# Designing a minibinder for a phage gp6-like head-tail connector protein

The target was a phage gp6-like head-tail connector protein from Sphingomonas.

Target sequence: MLLVTIDAAKEHLGLEQDEGEESHLSDLILAAQATVEDVLGRPLLGAEGWPTAADVPANVIHAIKLVLGEFYLSRELAQIDLTVVRVLVGRHIRVSVG

Starting binder: SPRERWEEFKRKFRAFKALVAAKLAKGILTEKDIKELRKSLKELEDAYARVMALAPFHSKKTLRLAKAAMLKAQSVMQVMEEKFANQ

Computed backbone of the complex, before any changes:
């Protein structure tokens, strides 16, 4: 399920709402969500995550958008770097201690 | 030339990203760090303006990428400003 709507993704990337790319953006949003789960070390939803989409914190939603931007730009401009994302969601990162 | 402006924009974007990563790696942001980031962002904004001044000579893809990169850099700067304010 998309935690960021196509319209919100277009707004974040500066795309016009009537510009195509909905299928591509949907794929990138899902990949961005999975990447944020990897950064946090836990799923975003379900028993190990937040109970519903509405419970997902705003800074986690913002992190998904930032990762989406990394993927959208990575082929042409710059290597993917998630350092800002780790700072933004730092308090939500699951620490695994042996 | 349009190509040179696009290449300069890309260099400035990569430089901004590298500076952000370097400042985050040391942990605590100082006022000097914020000033350096703002200067780098301003240089990127100037490079963006130079790309857009020749907009008719750039592909639609280049213009979309430049806009998306500029918006991302501004969003990242807001995260850095908020981190500094909350320390």
């Amino acid at each position: 399920m998309l935690l960021v709507t196509i319209d919100a993704a277009k707004e974040h990337l500066g795309l016009e709402q009537d510009e195509g790319e909905e299928s591509h953006l949907s794929d990138l949003i899902l990949a961005a969500q999975a990447t944020v789960e990897d950064v946090l070390g836990r799923p975003l939803l379900g028993a190990e995550g937040w109970p519903t989409a509405a419970d997902v914190p705003a800074n986690v939603i913002h992190a998904i958008k930032l990762v989406l931007g990394e993927f959208y730009l990575s082929r042409e401009l710059a290597q993917i770097d998630l350092t800002v994302v780790r700072v933004l969601v730092g308090r939500h990162i699951r620490v695994s201690v042996g | 030339s349009p190509r040179e402006r696009w290449e300069e924009f890309k260099r400035k974007f990569r430089a901004f990203k590298a500076l952000v990563a370097a400042k985050l790696a040391k942990g605590i942001l100082t006022e000097k760090d914020i000033k350096e980031l703002r200067k780098s962002l301003k240089e990127l904004e100037d490079a963006y303006a130079r790309v857009m001044a020749l907009a008719p000579f750039h592909s639609k893809k280049t213009l979309r990428l430049a806009k998306a990169a500029m918006l991302k850099a501004q969003s990242v700067m807001q995260v850095m400003e908020e981190k500094f304010a909350n320390q």

Binding was never measured, and every structure and effect described here is a computer prediction.

## Binder helices 1 and 3 around target L77

Round 1 introduced R14S and L24W into the binder's helix 1 and brought a large predicted loss. R14 had lain against target L77 and hydrogen-bonded to its backbone, while L24 had rested on target T83, V84 and V87. The variant could not be placed reliably on the target. Serine may have been too short or tryptophan too bulky, but the pairing hid which mattered.

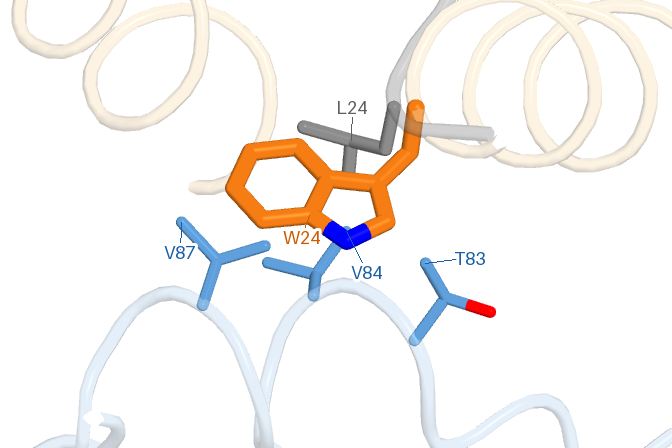
Binder change L24W near target T83, V84 and V87, with the old side chain gray, the new one orange and target residues blue. Throughout, dashed lines are the polar contacts of just the one model drawn; the text counts only contacts that most of the models share.

In round 2, K10Y in helix 1 and K61R in helix 3 were predicted to weaken binding sharply. Binder K10 had leaned on target L77, and binder K61 had formed a salt bridge with target E76. Arginine kept the positive charge, whereas tyrosine replaced a flexible chain with a rigid ring. With no dependable complex to inspect, neither could be blamed individually.

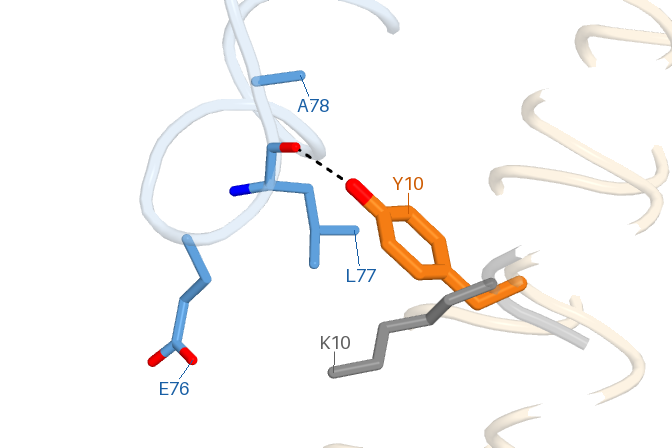
Binder change K10Y beside target E76, L77 and A78.

Round 3 tested W6F alone, in helix 1, and the predicted loss was large. Binder W6 had sat against target L77, and without it the binder's placement became uncertain. Phenylalanine is also aromatic, so tryptophan's broader ring or its hydrogen-bonding NH probably mattered.

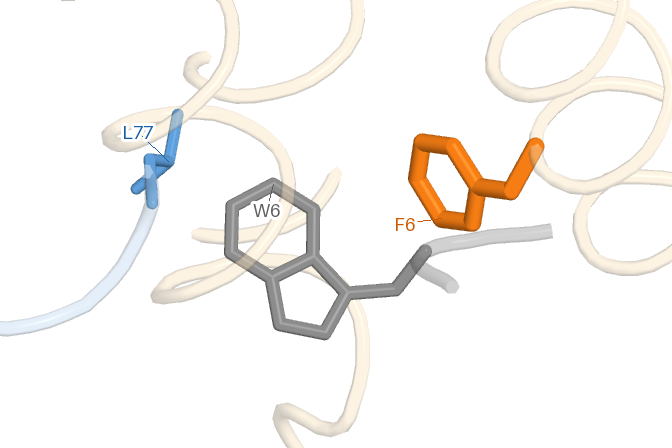
Binder change W6F, overlaid on the earlier design's pose, with target L77.

Round 4 combined K17F in helix 1 with A68V in helix 3, for a steep predicted loss. Binder K17 had touched target A78, formed a salt bridge with E70 and hydrogen-bonded to the Q79 backbone. Phenylalanine's side chain can make neither polar link. Binder A68 had nestled against target L13 and Y72, where valine might have been crowded, although no trustworthy complex emerged to show this.

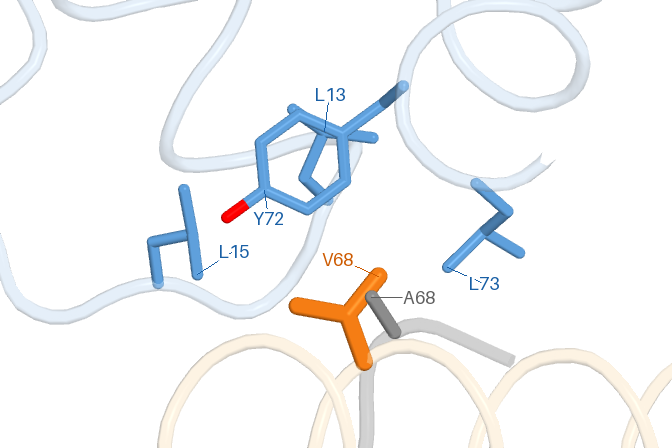
Binder change A68V among target L13, L15, Y72 and L73.

In round 5, L65K in helix 3 was predicted to strengthen binding, and this design became the running best. The leucine had touched target Y72, E76 and L77. The lysine kept only the Y72 contact but added a hydrogen bond to that residue's backbone. Nearby, binder K61 lost its packing against target E76 while retaining the salt bridge. Lysine's hydrocarbon stem and polar tip may have suited this site better than a wholly nonpolar side chain.

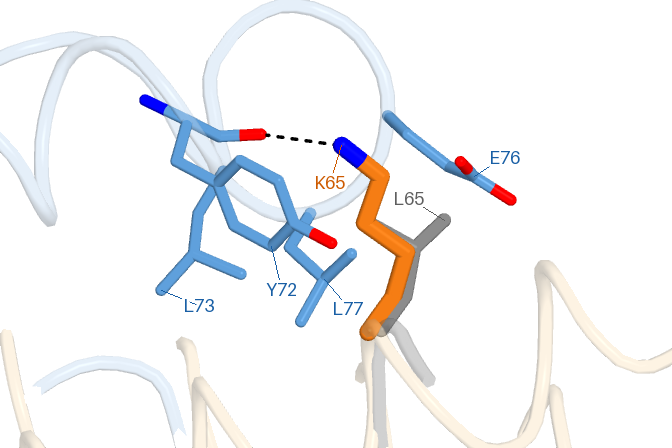
Binder change L65K beside target Y72, L73, E76 and L77.

Round 6 added R14Y and, in helix 3, A69T, producing a large predicted loss against the new running best. There, binder R14 had hydrogen-bonded to the backbones of target E76 and L77, and binder A69 had touched target L73. The variant found no convincing position. Tyrosine may have missed arginine's backbone partners, or branched threonine may have lacked room.

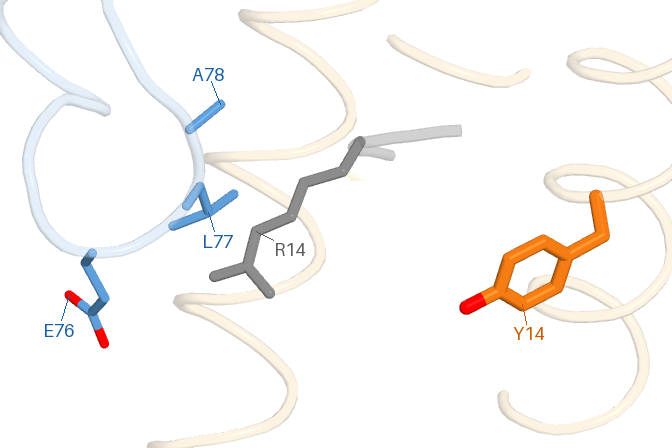
Binder change R14Y, overlaid on the earlier design's pose, with target E76, L77 and A78.

R14V and K61H, in round 7, were predicted to weaken binding greatly, and the complex was too uncertain to interpret. Valine could not supply binder R14's hydrogen bonds to the target backbone. Histidine, shorter than lysine and mostly uncharged, was a doubtful salt-bridge partner for target E76. Every replacement of R14 had fared badly, though always alongside another change.

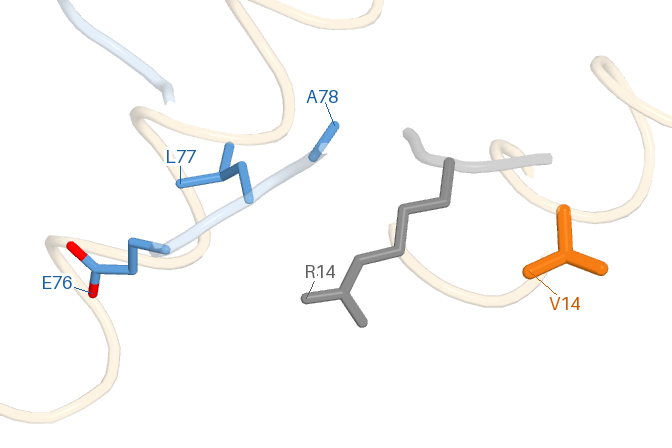
Binder change R14V, overlaid on the earlier design's pose, with target E76, L77 and A78.

## Binder helix 3 along target G14 and L73

Round 8 made L71T and K72I in helix 3, leaving predicted binding essentially unchanged, so neither was kept. Binder L71 had only grazed target E11 through G14, and threonine was similarly peripheral. Binder K72 had contacted target G69, E70 and L73, with a salt bridge to E70 and a hydrogen bond to the L66 backbone. Isoleucine gave up both polar links and lay against target H12, G69 and L73, perhaps compensating through packing.

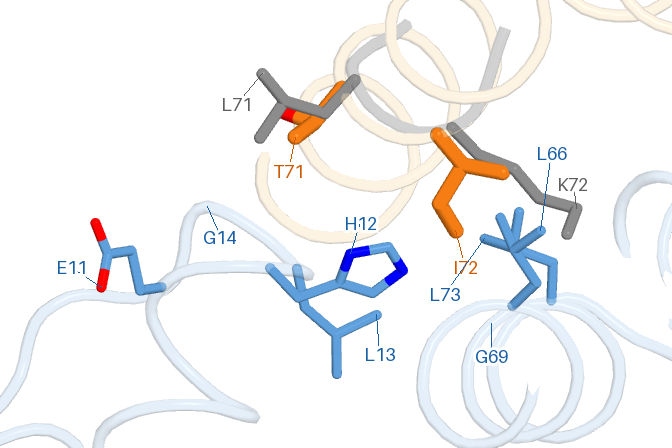
Binder changes K72I and L71T with target E11, H12, L13, G14, L66, G69 and L73.

In round 9, K72E alone made no appreciable predicted difference and was set aside. The glutamate still touched target L73 but placed a negative charge near target E70. Since even this reversal was tolerated, the lysine's salt bridge apparently contributed little overall.

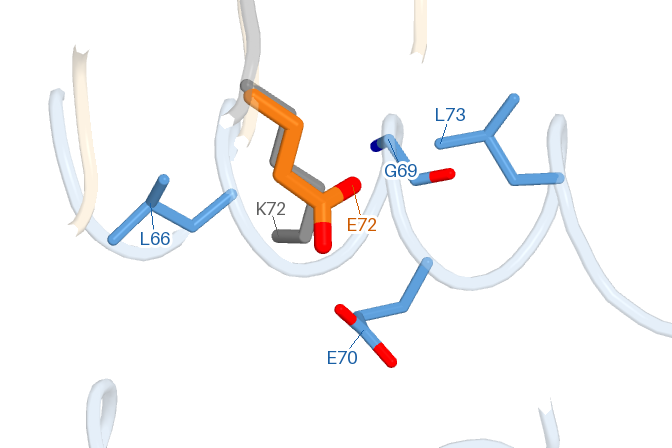
Binder change K72E beside target L66, G69, E70 and L73.

Round 10 paired K67Q with S75A, both in helix 3, and gave a large predicted loss. Binder K67 had touched target G14 and hydrogen-bonded to its backbone, and binder S75 had hydrogen-bonded to target H62. Alanine removed the hydroxyl, while glutamine shortened the reach and dropped the charge. Either could have left the binder without a well-defined placement.

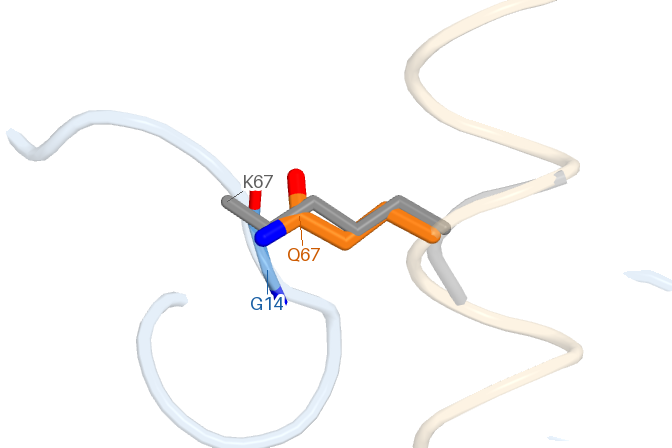
Binder change K67Q next to target G14.

K10R and A68D followed in round 11, with a heavy predicted loss and no credible complex. Arginine resembled the lysine that had lain on target L77. Aspartate, however, brought a charge to where binder A68 had met target L13 and Y72. It seemed the likelier cause, and a need for a small nonpolar residue would also fit round 4, but neither round isolated it.

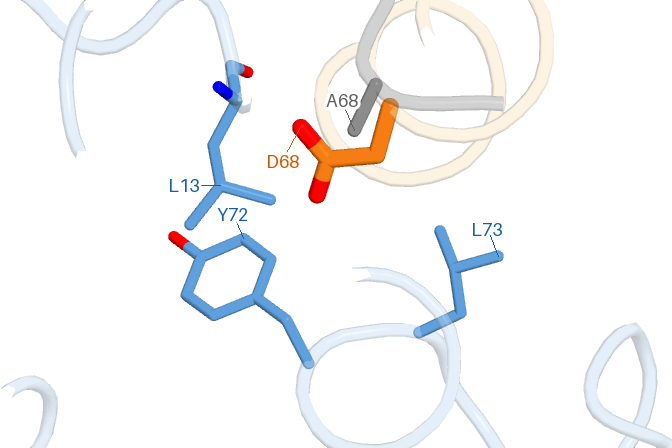
Binder change A68D among target L13, Y72 and L73.

In round 12, K10E and A69Y were predicted to weaken binding severely. Glutamate reversed a binder charge beside target L77, close to the acidic E76. Tyrosine put a large ring where binder A69 had met target L73. Repulsion and crowding were both plausible, but the modelled complex was too doubtful to distinguish them.

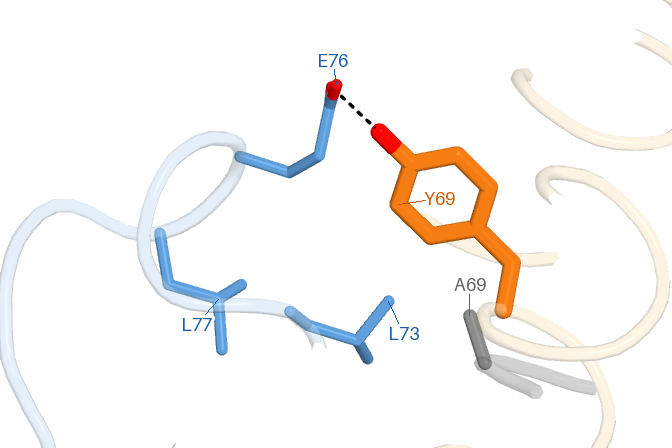
Binder change A69Y near target L73, E76 and L77.

## The ends and middle of binder helix 3

Round 13 tested K61L by itself and gave a predicted loss. Binder K61 had formed a salt bridge with target E76, whereas leucine made no lasting contact with the target. This suggested that the charge pair was useful in that design.

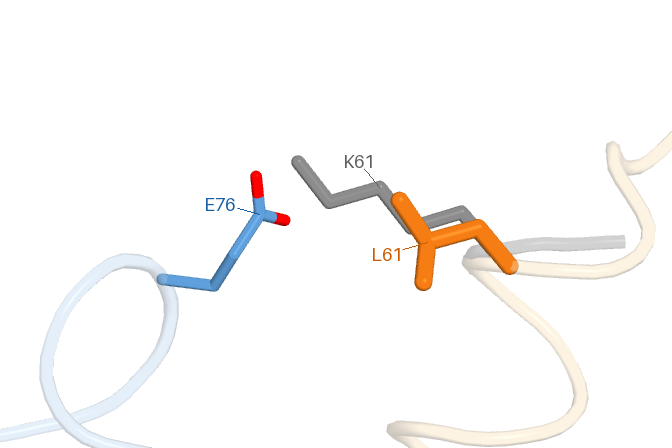
Binder change K61L near target E76.

In round 14, K72Y and Q78R yielded a large predicted gain, and both entered the running best. The binder's new tyrosine lay across target L66, G69, E70 and L73 and hydrogen-bonded to E70, replacing the lysine's polar links. Binder position 78, also in helix 3, had no persistent target contact before or after. A broad ring with a hydroxyl may have offered a fit that isoleucine and glutamate had not, although a contribution from Q78R could not be excluded.

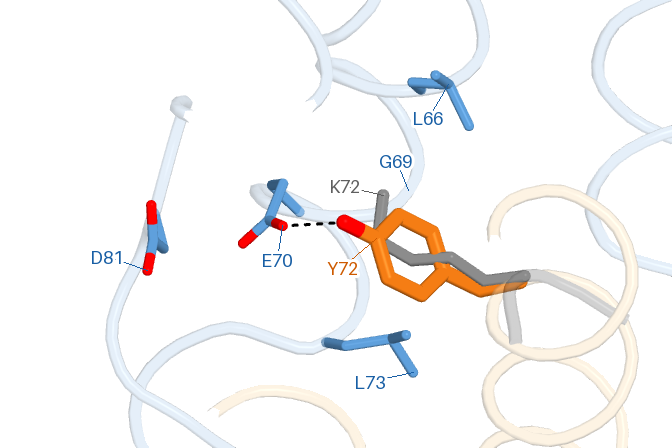
Binder change K72Y with target L66, G69, E70, L73 and D81.

F84Y, in round 15, was predicted to leave binding about the same and was not retained. Neither ring, near the end of the binder's helix 3, engaged the target consistently, so the added hydroxyl probably had no target partner.

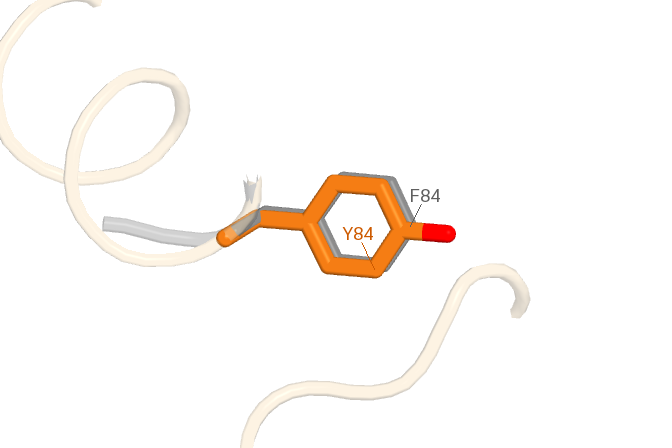
Binder change F84Y, with no target residue close enough to draw.

Round 16 combined R5A in helix 1 with S75D in helix 3 for a predicted gain, and both were kept. Binder position 5 made no regular target contact in either form. Aspartate preserved serine's hydrogen bond to target H62 and also pressed against that histidine. Elsewhere, binder K83 gained contact with target V87, while binder A68 and V76 lost touch with target L13 and V84, respectively. A closer fit to H62 may have helped, but neither change was tested alone.

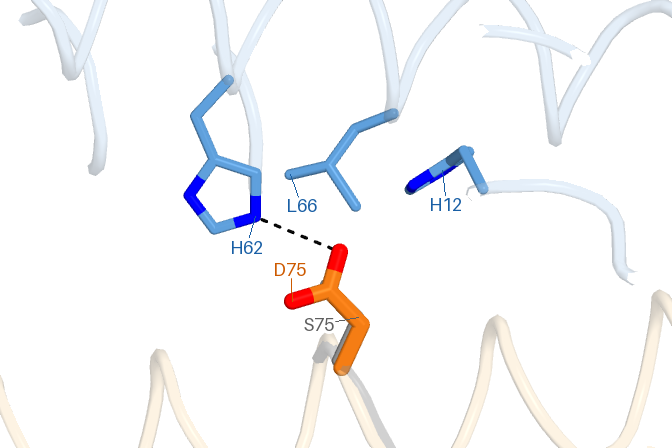
Binder change S75D beside target H12, H62 and L66.

## The whole interface

The round 16 design was the best overall, a large predicted gain over the start with a confidently modelled interface. It carried R5A, L65K, K72Y, S75D and Q78R.

Final binder: SPREAWEEFKRKFRAFKALVAAKLAKGILTEKDIKELRKSLKELEDAYARVMALAPFHSKKTLRKAKAAMLYAQDVMRVMEEKFANQ

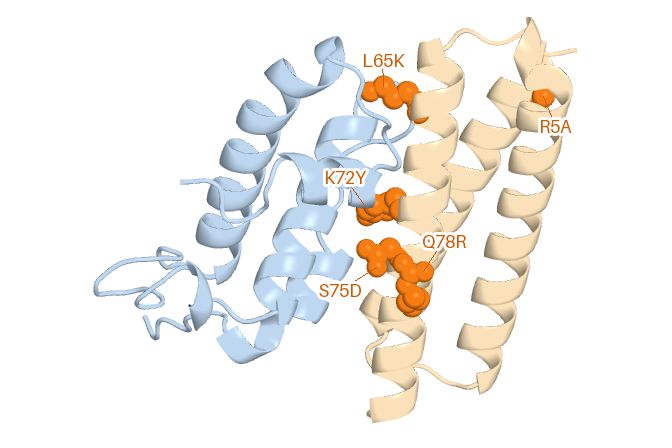
The final complex, with the target pale blue, the binder pale orange and side chains differing from the start as orange spheres.

The predictions favored surrounding the target's E76–Q79 loop with large aromatic and long basic side chains: binder W6, K10, F13, R14 and K17. In the final model, binder K10 formed the salt bridge to target E76, and K61 was no longer among the contacts. Binder L24 and V79 supplied nonpolar cover for the target's T83–V87 stretch.

On binder helix 3, the predictions favored lysine at 65 for target Y72 and, less certainly, tyrosine at 72 for the L66–L73 surface and aspartate at 75 for H62. Binder R64 paired with target E21, and K67 with the G14 backbone.

The clearest changes to avoid were W6F and, where K61 paired with target E76, K61L. Paired changes also argued, more tentatively, against enlarging binder A68, A69 or L24, replacing K10, R14, K17 or K67, and removing the polar group at position 75.